Researcher: The surface this nanobody covers is a helical stretch and the loops beside it, on an ABM domain-containing protein from Chloroflexota.

Target: MYASIRKYYIIPGTLEELLRRVQEGFVPLISQIPGFRAYYVLEVRNDEVLSISIFDTQAGAEESVRRSADWVAKYLDSFLQGLPEIIVGQVRVQSSRMSFQ

Starting nanobody: QVQLVESGGGLVQAGGSLRLSCAASGITLSSWFVAWYRQDPGKQRALVARITTRGVTYYDDSVKGRFTISRDNAKNTVHLQMNSLKPEDTAVYYCNAASFSENIDYWGQGTQVTVSS

This is the structural model for those sequences.
Amino acid sequence: MYASIRKYYIIPGTLEELLRRVQEGFVPLISQIPGFRAYYVLEVRNDEVLSISIFDTQAGAEESVRRSADWVAKYLDSFLQGLPEIIVGQVRVQSSRMSFQ
Amino acid sequence: QVQLVESGGGLVQAGGSLRLSCAASGITLSSWFVAWYRQDPGKQRALVARITTRGVTYYDDSVKGRFTISRDNAKNTVHLQMNSLKPEDTAVYYCNAASFSENIDYWGQGTQVTVSS
């Protein structure tokens, strides 16, 4: 299992519209990549946003980086100060709580 | 192969103006996100201004209304017009060209701007 972490520096005041576009436009796209497990977007500071993508395979994680780059270039470039910082890594320890239903 | 060359820096009196240029070879800047950063001694580079591929501009609050970023696609060049210069504008200014789709960027060597009282 692999994680892709991407940190963006954003233009102050653009966070809420950025999050709306990500929820409505990007989440449907990334969730269709084979091996998709989870996606999180964190507000880190006033001008910093961090995304976490979890995939079954390294290939899925790397595909998510490419698709994110293309999507961001098309729909979010006005919201960003510059390129994101990107880390891709293998998950070696994991734990999560599942809902019983 | 890819090269960014800044020019137009120098010494200027407070209240004066400078026009910085960033000329590119090996890439077509009209397809690239272009930014000007500054670096003060002992500090990290800070964003001053940037222009997207669609021409959308952003300025740091400290330079808004005084600095203007623009493209000259015919000359494959981006400019920073710096008006009403202040001593606190003294720094090394760097050009950065970025491609979000390729997740790569290039930097120039920097040009010194010195604003005297």

What holds them together?

Modeller: The structures and every effect on binding here are computed predictions, not measurements. Numbering runs sequentially along each chain, not by an antibody scheme. In the nanobody's CDR3, Phe100 lies among target Val72, Ala73, Leu80, Gly82, Leu83 and Pro84. In CDR2, Arg50 hydrogen-bonds to the target backbone at Ser78 and Leu80, and Tyr58 meets target Ile11. Substitutions are always in the nanobody, and the residues they touch are the target's. Each step starts from the baseline, the best design so far.

Researcher: Take Arg54→Tyr + Ser99→Val + Asn103→Asp + Ile104→Val. Arg54 forms a salt bridge with target Asp77, while the others, in CDR3, graze Leu83. Would one anticipate weaker binding?

Modeller: Yes, much weaker binding is anticipated, and no reliable placement emerges. Removing a positive charge beside Asp77 may contribute, but these substitutions cannot be separated.

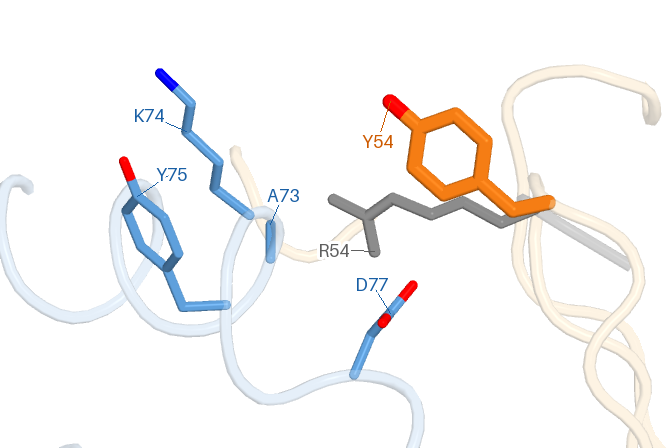
Arg54→Tyr overlaid on the baseline pose near target Lys74 and Asp77, with the old side chain gray, the new one orange and target residues blue. These views use one predicted model apiece and draw its polar contacts as dashes; the description keeps to bonds found in a majority of the models.

Researcher: Next is Arg54→Lys + Glu102→Arg. Arg54 pairs with Asp77, and Glu102 has no lasting contact. Does this hurt or help?

Modeller: It is predicted to help, and becomes the baseline. Lys54 hydrogen-bonds to the backbone of target Lys74, and Arg50 gains contact with Ile11. Arg102 makes no lasting contact either, though its positive charge might suit nearby target acids. Either substitution could be responsible.

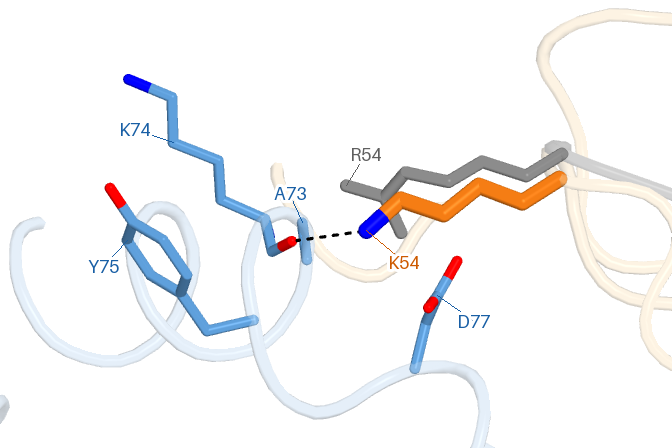
Arg54→Lys beside target Ala73, Lys74, Tyr75 and Asp77.

Researcher: Tyr58 rests on Ile11 and Pro12, and Phe100 on the patch from Ala73 to Pro84. Is it true that Tyr58→Trp + Phe100→Trp would impair recognition?

Modeller: True, predicted recognition is severely impaired, with no dependable pose. One or both indole rings may be too large.

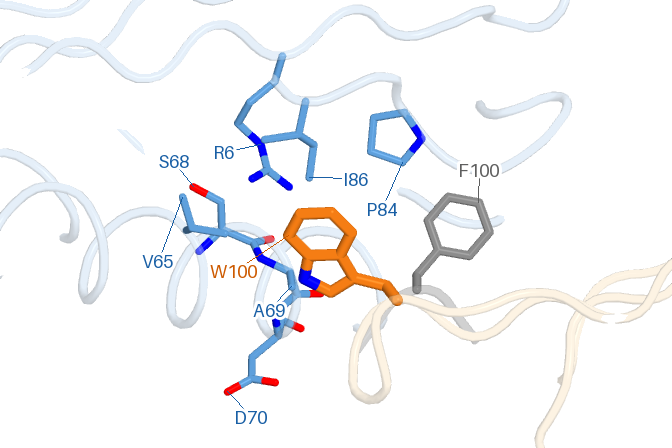
Phe100→Trp overlaid on the baseline pose near target Val65, Ala69, Pro84 and Ile86.

Researcher: How does Phe100→Tyr alone, at that same patch, change affinity?

Modeller: It probably lowers it sharply. Tyr100 keeps the ring's contacts and hydrogen-bonds to the Gly82 backbone, and framework Tyr37 bonds to the Gln81 backbone. But nanobody Phe33, Arg50 and Val56 lose contact with Gln81, Ile11 and Ser78, respectively. Accommodating the hydroxyl seems to disturb the surrounding fit.

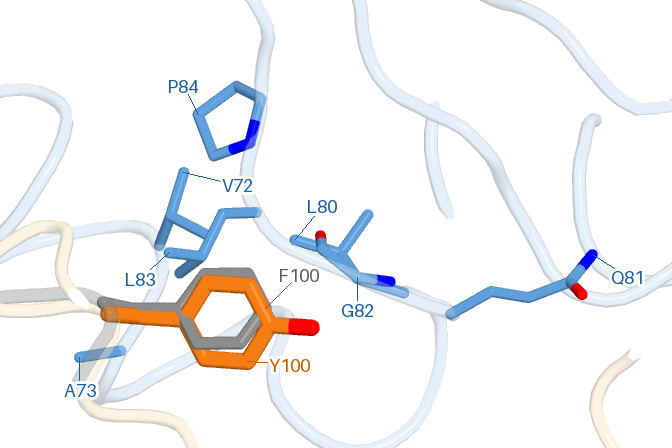
Phe100→Tyr among target Ala73, Leu80, Gly82, Leu83 and Pro84.

Researcher: Consider Tyr58→Ile + Ser99→Met. Tyr58 covers Ile11 and Pro12, and Ser99 brushes Leu83. Would one expect weaker binding?

Modeller: Yes, far weaker binding is expected, and the pose becomes uncertain. Isoleucine may be a poor replacement for a flat ring against proline, though Met99 could share the blame.

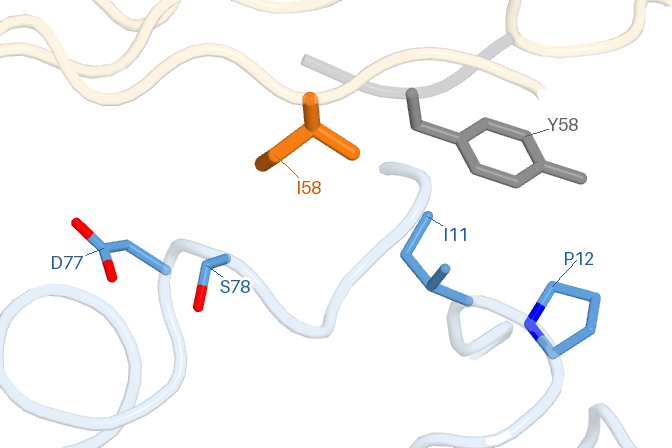
Tyr58→Ile near target Ile11 and Pro12.

Researcher: Phe33, in CDR1, touches Leu80, Gln81 and Gly82, while Asn103 skims Leu83, Pro84 and Ile86. Does Phe33→Met + Asn103→Leu hurt or help?

Modeller: It helps in the prediction, and both carry forward. Met33 keeps only Gly82, but Leu103 settles against Ala69, Pro84 and Ile86. Nanobody Phe100 gains contact with Asp77 as Thr52 loses it. A nonpolar side chain on this nonpolar patch is a plausible explanation, although Leu103 is not tested alone.

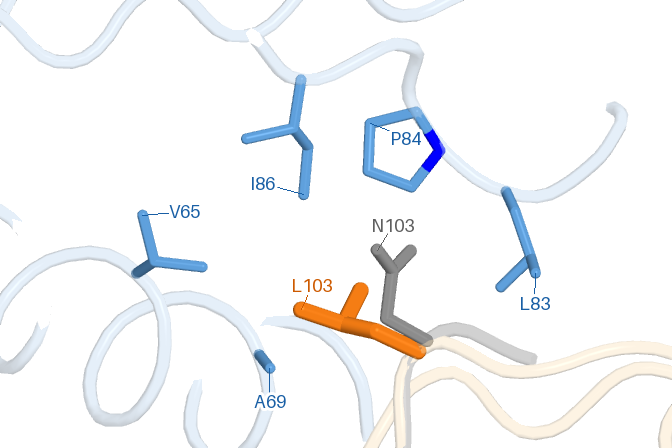
Asn103→Leu near target Val65, Ala69, Pro84 and Ile86.

Researcher: Arg50 bonds to the Ser78 and Leu80 backbone, and Thr52 lightly touches Asp77 and Ser78. Would Arg50→Thr + Thr52→Ser impair recognition?

Modeller: No, predicted recognition stays about steady, and the baseline stands. Thr50 only grazes Ile11, but Ser52 sits against Asp77 and Ser78, and nanobody Thr53 gains hydrogen bonds to Asp77. These may offset the lost arginine bonds.

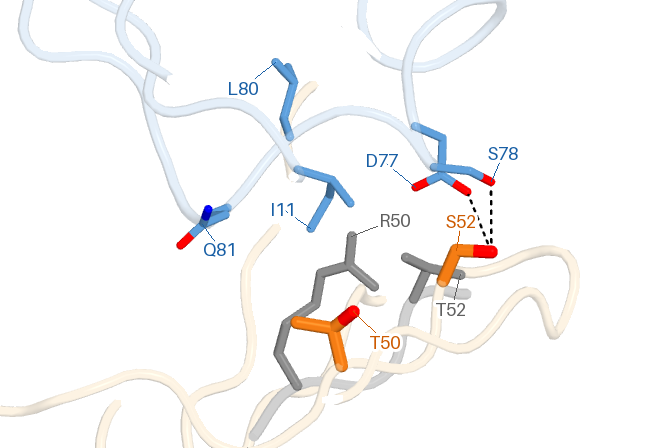
Arg50→Thr + Thr52→Ser near target Asp77, Ser78 and Leu80.

Researcher: Leu103 contacts Ala69, Pro84 and Ile86, and Asp105 lies against Leu83. How does Leu103→Arg + Asp105→Ala change affinity?

Modeller: Predicted affinity falls steeply, with no trustworthy pose. A charge on that nonpolar patch is probably costly, and shortening Asp105 may add to the loss.

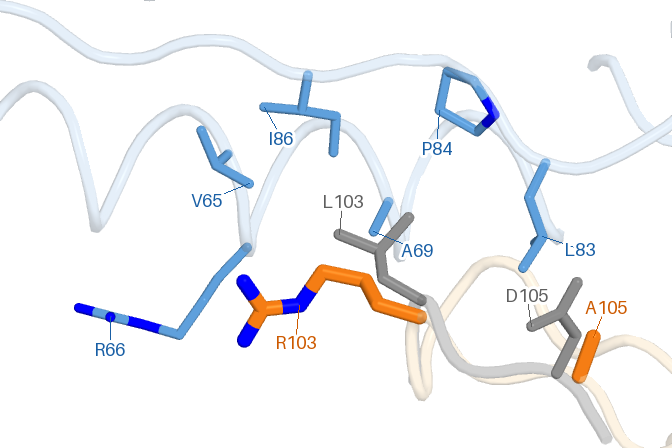
Leu103→Arg + Asp105→Ala near target Ala69, Leu83, Pro84 and Ile86.

Researcher: Now Tyr58→Ser + Ser101→Thr. Tyr58 lies on Ile11 and Pro12, and Ser101 skims Ala69, Asp70 and Ala73. Would one anticipate weaker binding?

Modeller: Yes, a large loss is anticipated. Thr101 touches much as serine does, but Ser58 hardly reaches Ile11. Nanobody Arg50 gains contacts with Asp77 and Ser78, while Lys54 loses its salt bridge to Asp77. The missing ring is the likelier cause.

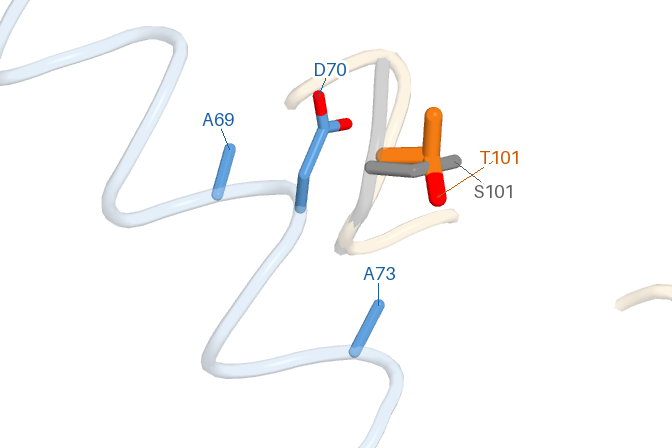
Ser101→Thr beside target Ala69, Asp70 and Ala73.

Researcher: Take Met33→Phe + Lys54→Arg + Ser99→Thr + Phe100→Trp. Met33 touches Gly82, Lys54 holds Lys74 and Asp77, Ser99 brushes Leu83, and Phe100 fills the central patch. Does this hurt or help?

Modeller: It is predicted to hurt badly, leaving no credible placement. The first two restore starting residues, so suspicion falls mainly on the bulky Trp100, without proof.

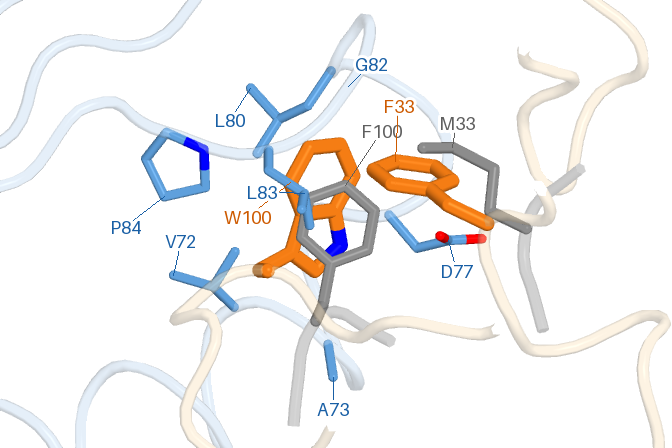
Phe100→Trp and Met33→Phe near target Ala73, Leu80, Gly82 and Leu83.

Researcher: Arg50→Ile replaces the side chain bonded to the Ser78 and Leu80 backbone. Is it true that recognition would suffer?

Modeller: True, predicted recognition is impaired. Ile50 touches Gln81 but cannot donate those hydrogen bonds, and nanobody Phe100 loses contact with Asp77. Unlike in the Thr50 variant, no new bonds appear to compensate.

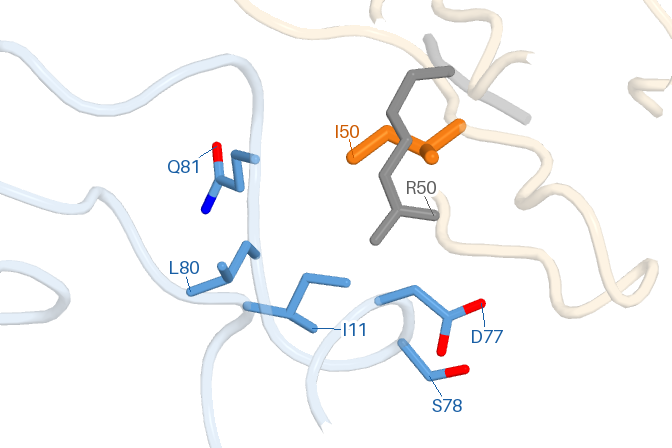
Arg50→Ile near target Ser78, Leu80 and Gln81.

Researcher: Met33 rests on Gly82 and Asp105 on Leu83. How does Met33→Thr + Asp105→Ile change affinity?

Modeller: It probably lowers it greatly. Ile105 still meets Leu83, but Thr33 has no steady partner. Nanobody Phe100 loses Val72 and Pro84, while Arg50 gains a bond to the Asp77 backbone and Thr52 gains contact with Ser78. Either substitution may unsettle the seating of CDR3.

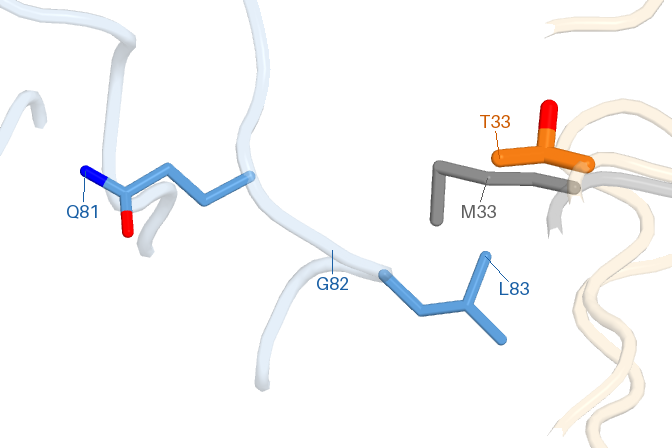
Met33→Thr near target Gln81, Gly82 and Leu83.

Researcher: Phe100 currently touches Val72, Ala73, Asp77, Leu80, Gly82, Leu83 and Pro84. Would one expect Phe100→Leu to bind less well?

Modeller: No, one would expect better binding, and this becomes the baseline. Leu100 keeps just Ala73, Asp77, Leu80 and Leu83. A smaller nonpolar side chain may sit with less strain, so fit seems to matter more than breadth of contact.

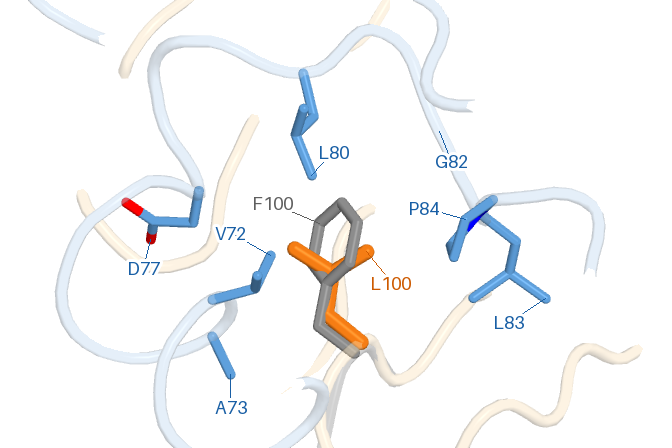
Phe100→Leu among target Ala73, Asp77, Leu80 and Leu83.

Researcher: Consider Lys54→Ser + Val56→Ile + Ser101→Ala + Leu103→Gly. Lys54 holds Lys74 and Asp77, Val56 touches Ser78, Ser101 skims the helix, and Leu103 covers Ala69, Pro84 and Ile86. Does this hurt or help?

Modeller: The prediction is that it hurts greatly. Ile56 and Ala101 keep similar contacts, and Arg50 gains Gln81, but Ser54 only grazes Asp77 and Gly103 only Leu83. Losing both the salt bridge and the leucine's packing probably explains it.

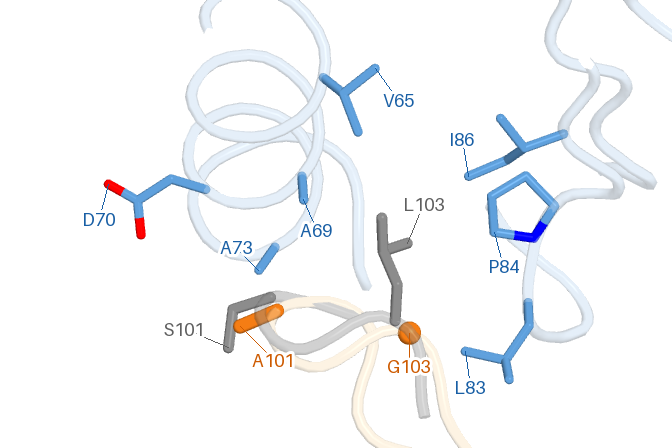
Leu103→Gly and Ser101→Ala near target Ala69, Ala73, Pro84 and Ile86.

Researcher: Next is Thr53→Ser + Val56→His + Ser99→His + Ser101→Ala. Val56 rests on Ser78, while Thr53 brushes Asp77, Ser99 brushes Leu83, and Ser101 brushes Ala69, Asp70 and Ala73. Would this impair recognition?

Modeller: No, recognition is predicted to improve, and all of them join the baseline. Each new residue touches what its predecessor did, so the contacts do not explain the gain.

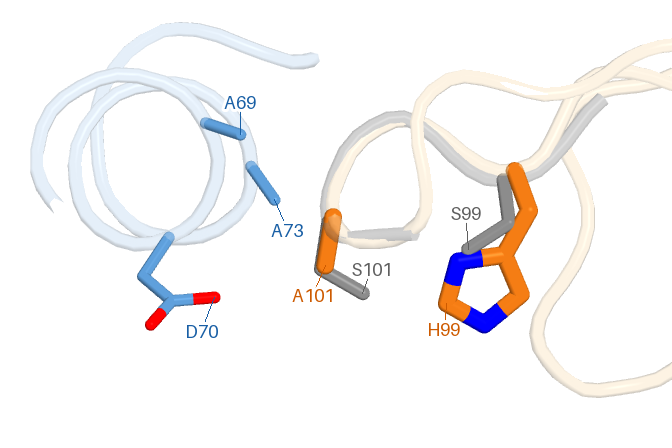
Ser101→Ala and Ser99→His with target Ala69, Asp70 and Ala73.

Researcher: Ala101 lightly touches those same helix residues. How does Ala101→Trp change affinity?

Modeller: It probably lowers it. Trp101 lies against Asp70, and a large ring beside a carboxylate may offer little in return for crowding the helix.

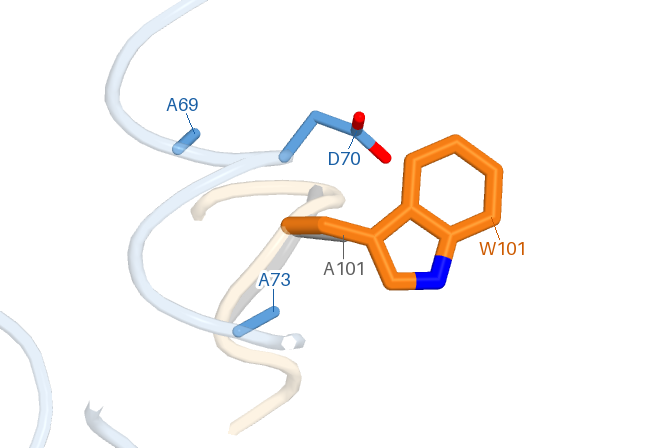
Ala101→Trp beside target Ala69, Asp70 and Ala73.

Researcher: Ala98 touches Leu83, and Leu103 touches Ala69, Pro84 and Ile86. Would one anticipate weaker binding from Ala98→Pro + Leu103→Tyr?

Modeller: Yes, much weaker binding is anticipated. Pro98 keeps Leu83. Tyr103 meets Leu83, Pro84 and Ile86 and bonds to the Pro84 backbone, but leaves Ala69. The ring may fit poorly, or proline may distort the base of CDR3.

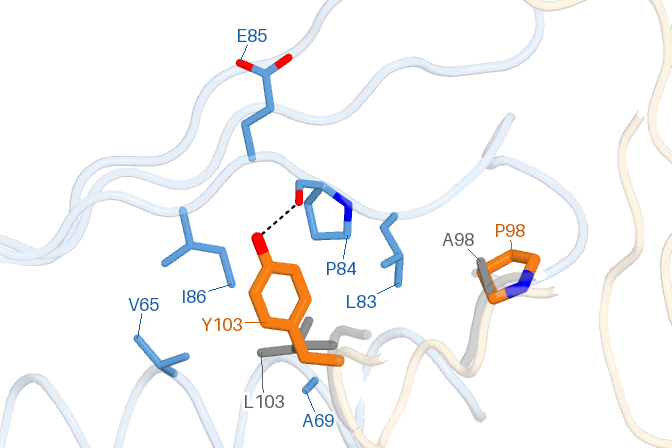
Leu103→Tyr and Ala98→Pro near target Ala69, Leu83, Pro84 and Ile86.

Researcher: Leu100 sits among Ala73, Asp77, Leu80 and Leu83. Does Leu100→Tyr hurt or help?

Modeller: It is predicted to hurt severely. Tyr100 again reaches Pro84 and bonds to the Gly82 backbone. Nanobody Thr52 gains contact with Asp77, but Lys54 loses its salt bridge there. As before, the long, polar-tipped ring seems to disturb other contacts.

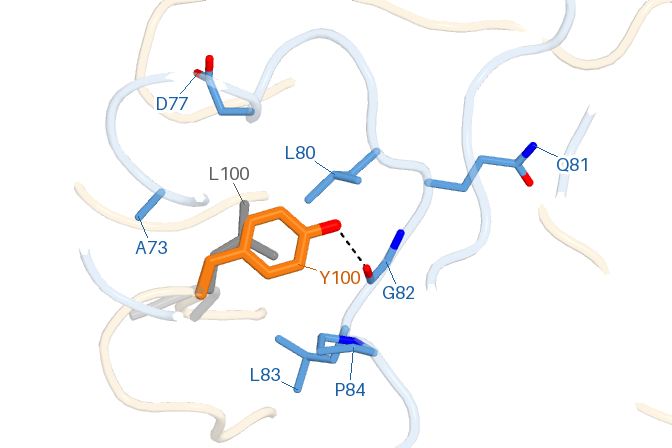
Leu100→Tyr among target Ala73, Leu80, Gly82, Leu83 and Pro84.

Researcher: Arg50 bonds to the Ser78 and Leu80 backbone, and Lys54 bonds to the Lys74 backbone and pairs with Asp77. Would Arg50→Val + Lys54→Arg impair recognition?

Modeller: Yes, predicted recognition is impaired. Val50 merely grazes Gln81. Arg54 keeps the Lys74 bond and, like Thr52 and Ser53, hydrogen-bonds to Asp77, but the salt bridge goes, as does Leu100's contact with Asp77. The new bonds apparently fall short of replacing what is lost.

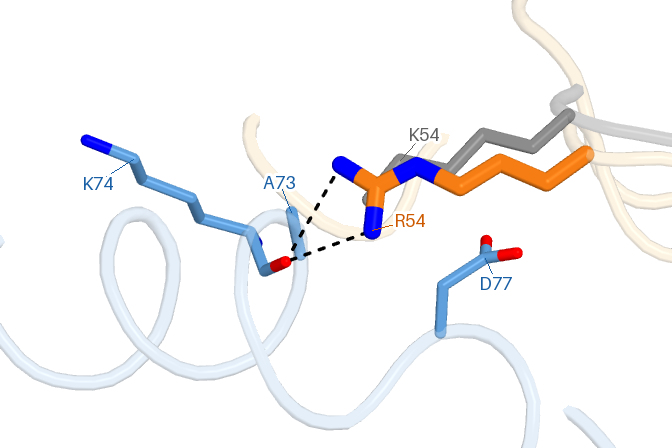
Lys54→Arg beside target Ala73, Lys74 and Asp77.

Researcher: Which design is best overall?

Modeller: The one carrying Phe33→Met + Thr53→Ser + Arg54→Lys + Val56→His + Ser99→His + Phe100→Leu + Ser101→Ala + Glu102→Arg + Asn103→Leu. It is predicted to bind far better than the start, with a confidently modelled interface.

Final nanobody: QVQLVESGGGLVQAGGSLRLSCAASGITLSSWMVAWYRQDPGKQRALVARITSKGHTYYDDSVKGRFTISRDNAKNTVHLQMNSLKPEDTAVYYCNAAHLARLIDYWGQGTQVTVSS

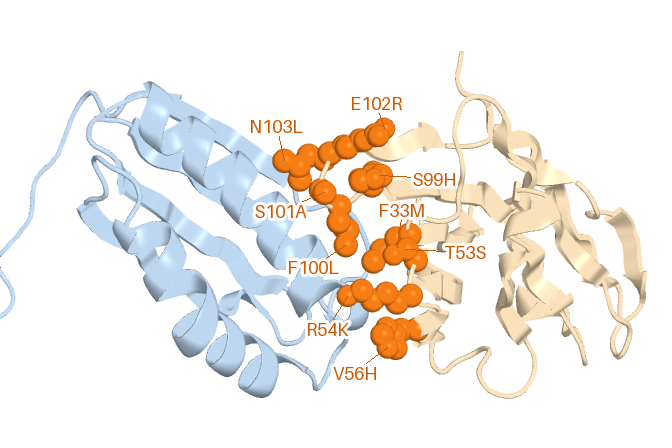
The final complex, with the target pale blue, the nanobody pale orange and side chains that differ from the start as orange spheres.

Researcher: What does this target want from a binder?

Modeller: The predictions favor moderately sized nonpolar side chains in CDR3: Leu100 against target Ala73, Leu80 and Leu83, and Leu103 against Ala69, Pro84 and Ile86. Only the former is isolated as a gain. Beside them, they favor a small residue at nanobody position 101, with Ala98 and Asp105 kept against Leu83 and Met33 near Leu80.

In CDR2 they favor Lys54 facing target Asp77 and the Lys74 backbone, Arg50 donating bonds to the Ser78 and Leu80 backbone, and Tyr58 over Ile11 and Pro12. Arg50 looks replaceable, but only the Thr50 and Ser52 pairing holds level. Every replacement of Tyr58 fares poorly, though always alongside another substitution.

They disfavor tyrosine at nanobody position 100, tryptophan at 101 and isoleucine at 50. Less certainly, they argue against tryptophan at 100, losing the positive charge at 54, and arginine, glycine or tyrosine at 103. An extra hydrogen bond is not favored when it comes at the expense of the surrounding fit.